# Designing a minibinder for a Brevundimonas helix-turn-helix protein

The target is a helix-turn-helix domain-containing protein from Brevundimonas sp., possibly represented here by a single domain.

Target sequence: MHFRPAANDVLVAEDLAFVQWFGVSAGRARVLSMLWRAQGEIVSASCFGLSRRSVYVYVSELRMALDPGAIHTRSKSGYALTQSGLDECRAALGAMHRWWSSEAAESRSLAA

Starting 67-residue minibinder: RSEEFRTQARAVLAEVVAEHGLSLEVLRDRGLEFLGQFVHENPDLSAEEIVSLMPDLKEIVFEILNQ

Modelled complex:
């Protein structure tokens, strides 16, 4: 599975935070990162570089990892993070930043 | 294995500092950007593999920053 590469290292770092915090695969973390970048705006299902069926499945799995209300489906338009989903993603990124900045060595317990 | 990671981390850190003129203080505060560049430079590693190594990578990077 290949996401279209972007010249944006921040997106890659967000993928890692989401893998670590939510326990999702890299592909699912990539979809979540694209939704996060949109900051609650609608992302067309065609923008993920995946089939519509794969996006549907990935979004369903993300709802299980975050919560059922984290992602709204906008019929024929795509998907968007809700405020609840944005809050969860912000918390994950904050935890990753705090872990990196601390002198404590262990971060895996935070992902549990 | 850890020697390979130390070599890679040191090389990426040196490039980031040289290219962007970053102070060590700024790099420490923006470590996710450093991790993102490290991941970008190592396409053969999966994100899951990198996540499992992140505690070791952080230790190595901070050892280099504090030498």

The site combines helices and loops from two stretches of the target, roughly Asp9 to Ala26 and Met96 to Ser107. The binder faces it with helices 2 and 3.

All structures and outcomes here are computational predictions that have not been checked by experiment. Each step makes substitutions in the reference, the best binder so far, and is compared with it.

## Step 1. Positions 32 and 50

Changing leucine 32 to isoleucine and isoleucine 50 to tyrosine is expected to hurt. In the starting binder, Leu32 on helix 2 rests against target Met96, while Ile50 on helix 3 grazes target Leu16. The variant cannot be placed reliably, so altered branching and added bulk are only possible causes.

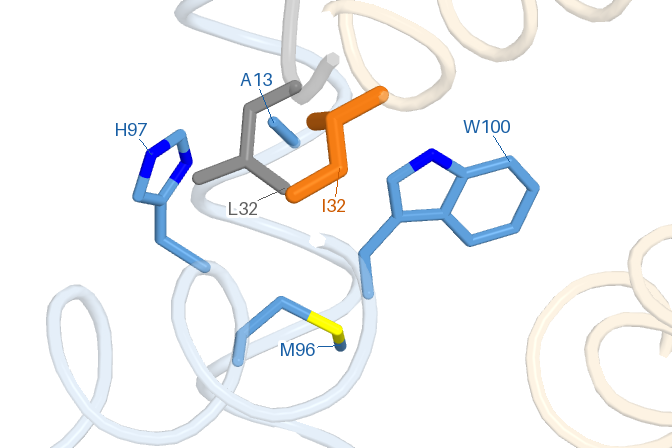
Leucine 32 to isoleucine near target Met96 and Trp100, with the old side chain gray, the new one orange and target residues blue. These views use one predicted model apiece and draw its polar contacts as dashes; some don't hold up in repeat predictions, and the text doesn't count them.

## Step 2. Positions 58 and 62

With lysine 58 to glutamate and phenylalanine 62 to methionine, predicted binding is weaker. Both original helix 3 residues contact target Trp100, and Lys58 hydrogen-bonds to the target backbone at Trp99, Ser102 and Ala104. No dependable pose emerges, but glutamate cannot donate such bonds, a likely cost.

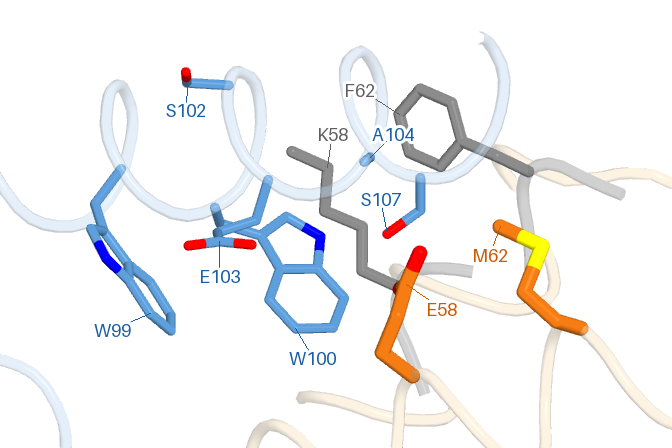
Lysine 58 to glutamate and phenylalanine 62 to methionine beside target Trp99, Trp100 and Ser102.

## Step 3. Positions 39 and 54

Valine 39 to methionine with methionine 54 to isoleucine leaves predicted binding about the same. Met39 reaches target Asp15, Leu16 and Ala26, where valine only brushes Leu16. Ile54 keeps target Trp99 and adds Leu16 and Gln20. The binder shifts and gains backbone hydrogen bonds, but its Val51 leaves target Val19 and Gln20, and its Lys58 loses a bond to target Trp99. Gains and losses seem to cancel, and the reference stands.

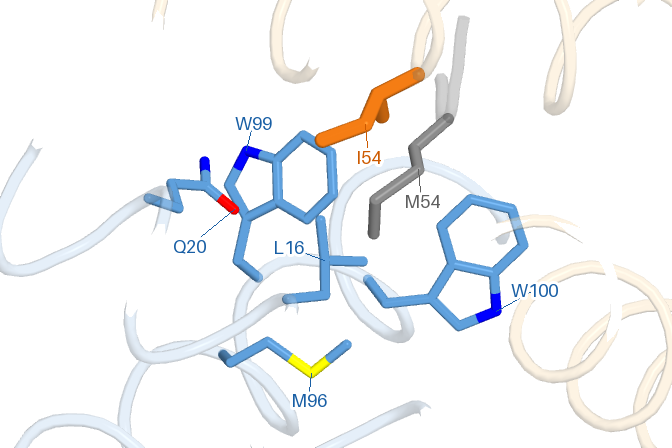
Methionine 54 to isoleucine among target Leu16, Gln20 and Trp99.

## Step 4. Positions 31 and 58

After glycine 31 to isoleucine and lysine 58 to tyrosine, the modelled interface deteriorates. Binder Gly31 lies at the edge of target Trp100, where a branched side chain may not fit, and tyrosine lacks lysine's flexible reach and hydrogen-bonding amine. Without a trustworthy pose, both explanations are tentative.

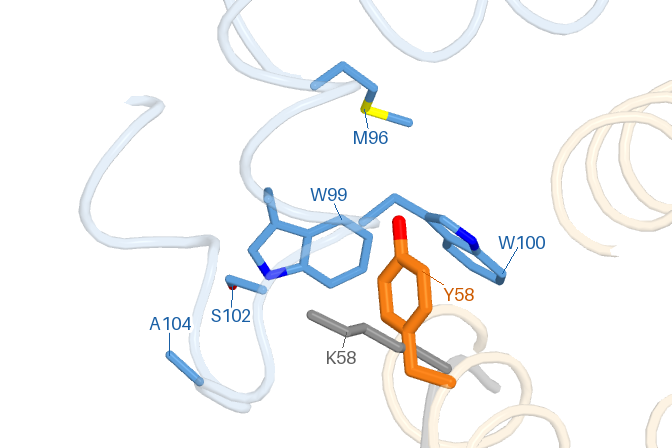
Lysine 58 to tyrosine, overlaid on the reference pose near target Trp99 and Trp100.

## Step 5. Positions 28 and 62

Arginine 28 to asparagine plus phenylalanine 62 to histidine weakens predicted binding. Target Trp100 meets binder Phe62 closely and Arg28 only lightly. The more polar histidine may cover the tryptophan less well, although the variant's placement is uncertain.

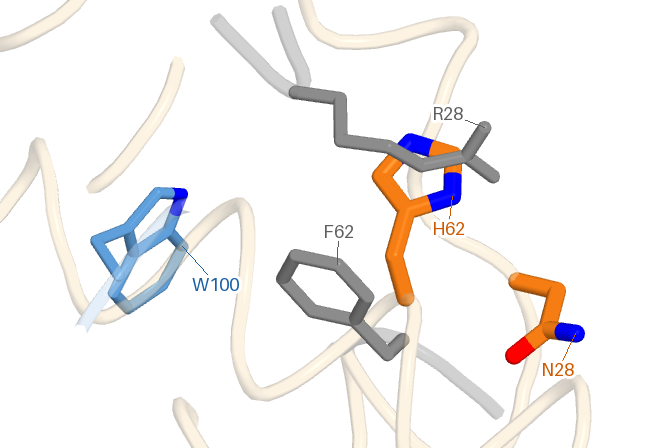
Arginine 28 to asparagine and phenylalanine 62 to histidine, overlaid on the reference pose at target Trp100.

## Step 6. Positions 27 and 28

Leucine 27 to valine with arginine 28 to asparagine is expected to make little difference, and neither is kept. Position 27 has no lasting target contact either way. In a shifted pose, binder Asn28 and Leu57 settle against target Trp100. Asparagine's tolerance here suggests that His62 is the larger problem in step 5.

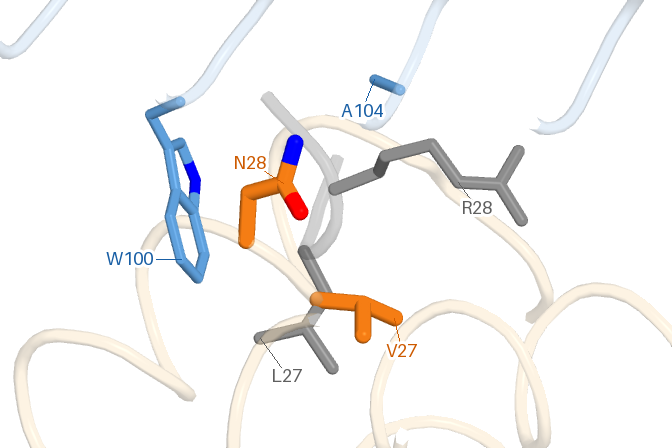
Arginine 28 to asparagine and leucine 27 to valine with target Trp100 and Ala104, the old binder overlaid on the new pose.

## Step 7. Positions 28, 32, 33 and 35

Helix 2 receives arginine 28 to lysine, leucine 32 to lysine, glutamate 33 to isoleucine and leucine 35 to phenylalanine. Predicted binding is weaker. In the reference, Leu32 and Leu35 cover target Met96 and Trp100 respectively, while the other two make marginal contact. A charge beside the methionine may be unfavorable, but no reliable pose is available to show this.

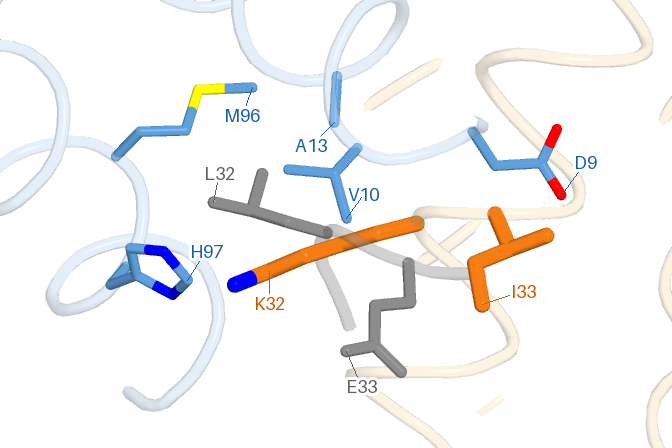
Leucine 32 to lysine and glutamate 33 to isoleucine, overlaid on the reference pose near target Val10 and Met96.

## Step 8. Positions 40 and 43

With histidine 40 to asparagine and proline 43 to glycine, the modelled interface improves greatly, making this the reference. His40 on helix 2 only skims target Asp9, and neither new residue holds a target contact. Instead the binder moves: its Leu57 meets target Trp100, its Asn66 hydrogen-bonds to target Glu103, and its Leu32 leaves target Met96. A more flexible loop at Gly43 may allow this, though neither substitution is tested alone.

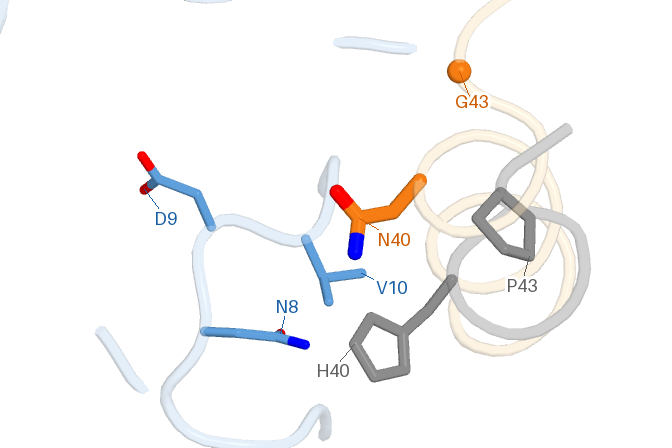
Histidine 40 to asparagine and proline 43 to glycine with target Asp9 and Val10, the old binder overlaid on the new pose.

## Step 9. Positions 28, 50, 58 and 62

Arginine 28 to lysine, isoleucine 50 to methionine, lysine 58 to arginine and phenylalanine 62 to tyrosine together make predicted binding much weaker. All four original residues now engage the target: Arg28 at its Trp100, Ile50 at its Val19, Lys58 along its backbone, and Phe62 at its Ser102 and Glu103. The variant finds no convincing pose, suggesting that similar chemistry is insufficient where shape matters.

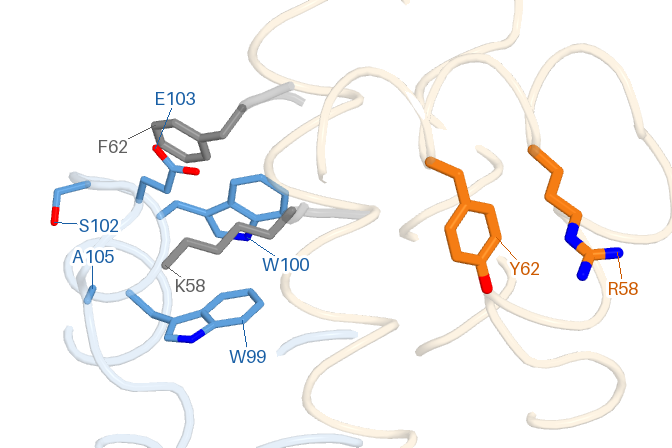
Lysine 58 to arginine and phenylalanine 62 to tyrosine, overlaid on the reference pose near target Trp100, Ser102 and Glu103.

## Step 10. Positions 40 and 54

Asparagine 40 to tryptophan with methionine 54 to leucine is expected to hurt. Trp40 gains a contact with target Pro5, and Leu54 keeps target Gln20 and Trp99 while adding Met96. These added contacts do not explain the decline.

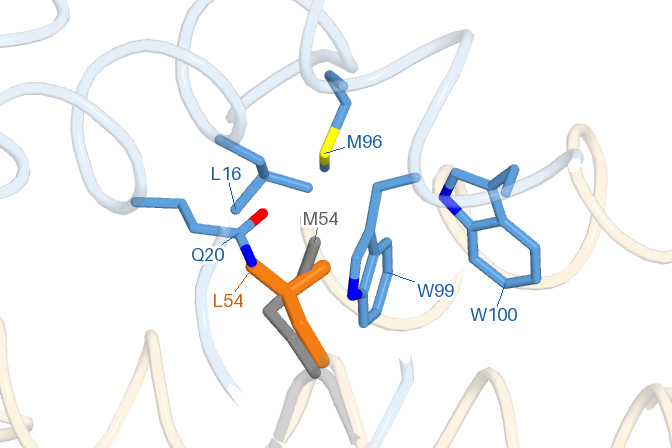
Methionine 54 to leucine among target Gln20, Met96 and Trp99.

## Step 11. Positions 29 and 47

Following aspartate 29 to lysine and alanine 47 to isoleucine, the modelled interface deteriorates sharply. Binder Asp29 has no stable target partner, while Ala47 on helix 3 lightly touches target Val19 and the Gly23 to Ser25 loop. Isoleucine's branching near the backbone may crowd that spot, or the charge reversal may matter. The pose is too uncertain to tell.

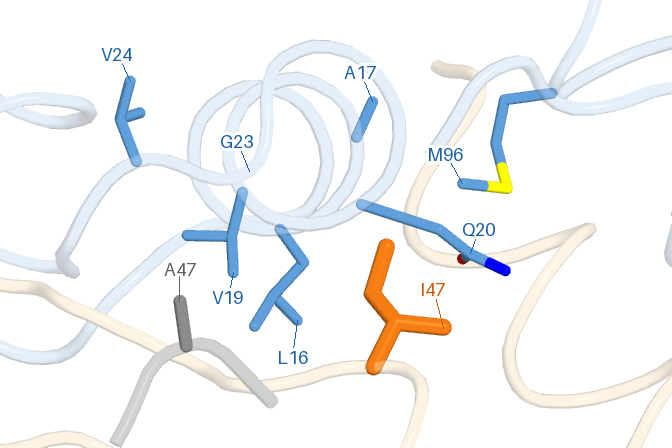
Alanine 47 to isoleucine, overlaid on the reference pose near target Val19, Gly23 and Val24.

## Step 12. Positions 50 and 55

Isoleucine 50 to alanine and proline 55 to valine give weaker predicted binding. Val55 sits more fully against target Trp99 than proline does, but Ala50 gives up the packing on target Val19. Target Leu16 also trades binder Leu32 for Met54. The lost hydrophobic bulk at position 50 plausibly outweighs the gains.

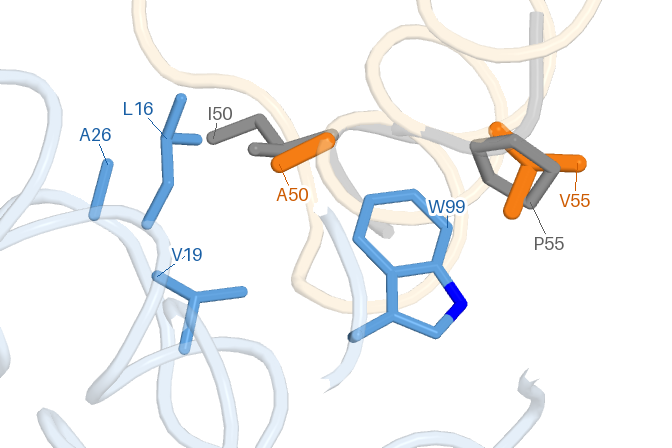
Isoleucine 50 to alanine and proline 55 to valine with target Leu16, Val19 and Trp99.

## Step 13. Positions 54 and 55

Methionine 54 to isoleucine with proline 55 to glycine is expected to help greatly, and both enter the reference. Ile54 adds target Leu16 to the existing Gln20 and Trp99 contacts, while Gly55, like proline, just brushes target Trp99. The contact change is modest for such a gain, so removing proline's constraint on helix 3 may contribute.

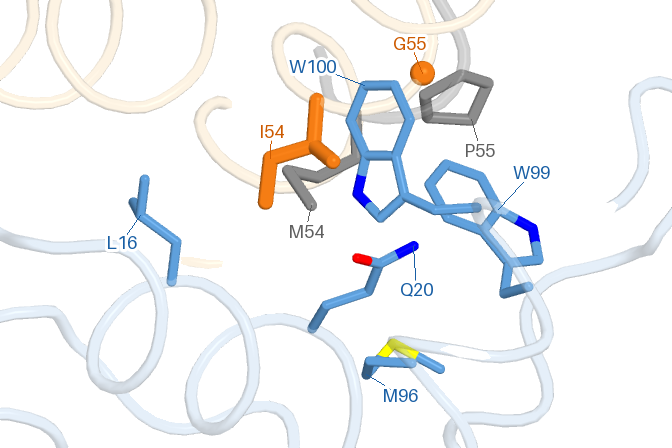
Methionine 54 to isoleucine and proline 55 to glycine beside target Leu16, Gln20 and Trp99.

## Step 14. Positions 40 and 54

After asparagine 40 to serine and isoleucine 54 to methionine, predicted binding is essentially unchanged, so the reference stays. Ser40 firms up a faint contact with target Val10. Met54 meets the same target residues as isoleucine: Leu16, Gln20 and Trp99. This hints that step 13 owes more to position 55 than to 54.

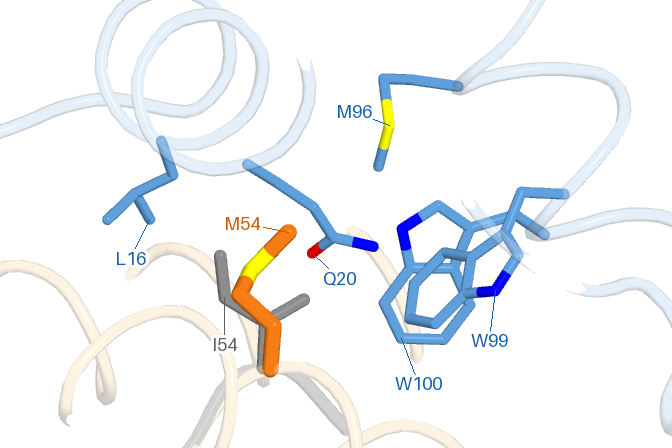
Isoleucine 54 to methionine among target Leu16, Gln20 and Trp99.

## Step 15. Positions 51 and 61

Valine 51 to histidine and valine 61 to methionine, both on helix 3, are expected to hurt badly. His51 keeps target Gln20 but loses Val19, while Met61 stays on target Trp100, which binder Ile54 now also reaches. A polar ring probably suits target Val19 less well than valine does, though the longer Met61 may also carry a cost.

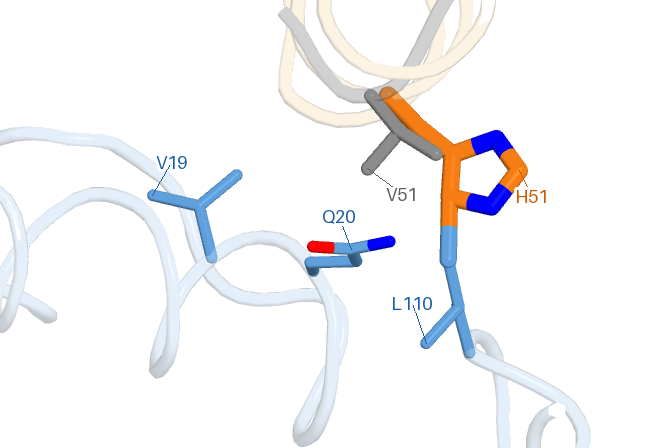
Valine 51 to histidine beside target Val19 and Gln20.

## Step 16. Positions 35 and 36

With leucine 35 to phenylalanine and glycine 36 to leucine, predicted binding is far weaker. Phe35 retains target Leu16, and Leu36 presses on target Val12 and Leu16 where glycine makes only light contact. Binder Asn40 gains a hydrogen bond, but Leu32 and Ile54 lose target Leu16, and Val61 loses target Trp100. Extra bulk on helix 2 may wedge the surfaces apart.

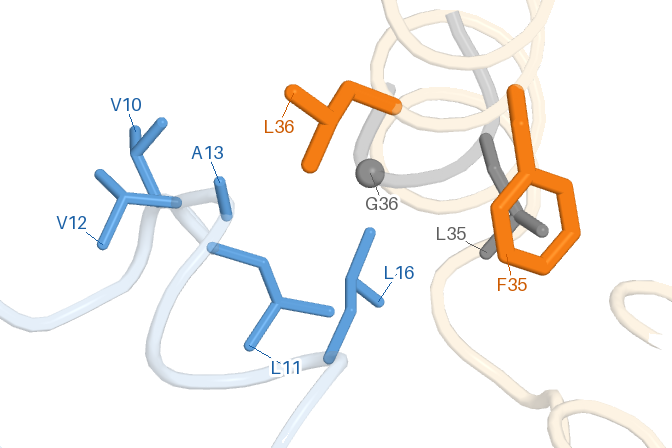
Glycine 36 to leucine and leucine 35 to phenylalanine near target Val12 and Leu16.

## Step 17. Positions 40, 47, 54 and 55

The substitutions are asparagine 40 to threonine, alanine 47 to lysine, isoleucine 54 to methionine and glycine 55 to histidine. The modelled interface improves, and all are kept.

Several faint contacts become firmer. Thr40 lies against target Val10 and hydrogen-bonds to the backbone of target Leu11. Lys47 runs along target Gly23 and Val24, bonding to the glycine's backbone, and His55 rests on target Trp99. Met54 keeps target Leu16 and Gln20 but loses Trp99, and binder Leu32 loses target Leu16. Hydrogen bonds to loop backbone plausibly help, but no substitution can be credited alone.

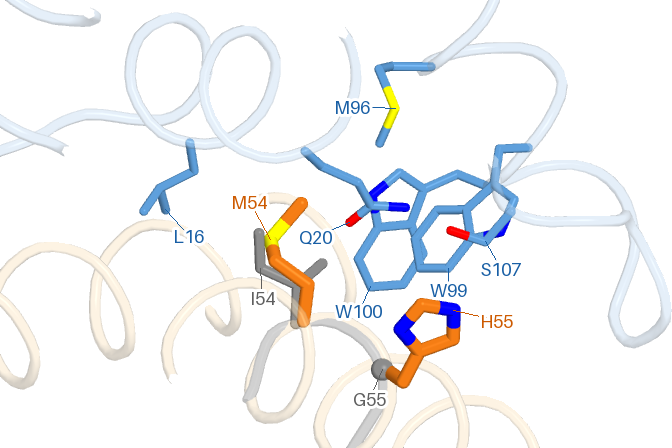
Isoleucine 54 to methionine and glycine 55 to histidine with target Leu16, Gln20 and Trp99.

## What this target wants from a binder

The best design comes from step 17, with much stronger predicted binding than the start. It differs by Thr40, Gly43, Lys47 and His55.

Final sequence: RSEEFRTQARAVLAEVVAEHGLSLEVLRDRGLEFLGQFVTENGDLSKEEIVSLMHDLKEIVFEILNQ

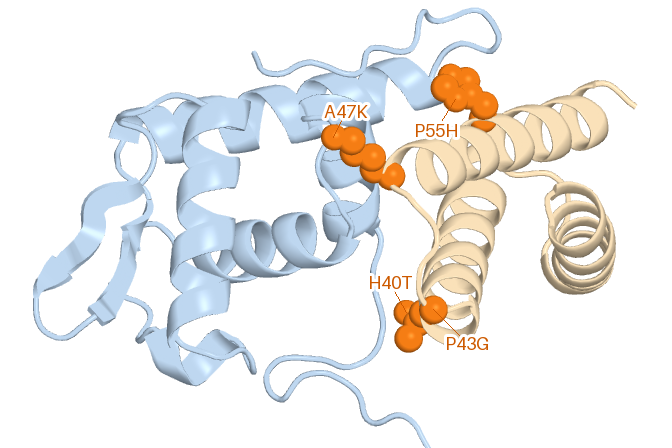
The final complex, with the target pale blue, the binder pale orange and side chains that differ from the start as orange spheres.

The predictions favor largely aliphatic cover over two target patches. Binder Arg28, Leu32, Leu57 and Val61 surround target Trp100, with binder His55 on the neighboring Trp99. Binder Leu35, Ile50, Val51 and either methionine or isoleucine at 54 cover target Leu16, Val19 and Gln20.

Around these patches, they favor hydrogen-bond donors: binder Lys58, Thr40 and Lys47 for the target backbone, and Asn66 for target Glu103, which binder Phe62 also covers. Both large gains accompany a change from proline to glycine, each with a partner substitution.

The predictions disfavor combinations that replace binder Lys58 or Phe62, enlarge Gly31 or Gly36, shrink Ile50, or put isoleucine at 47 or histidine at 51. Each warning rests on grouped substitutions, and additional contacts alone do not ensure stronger predicted binding.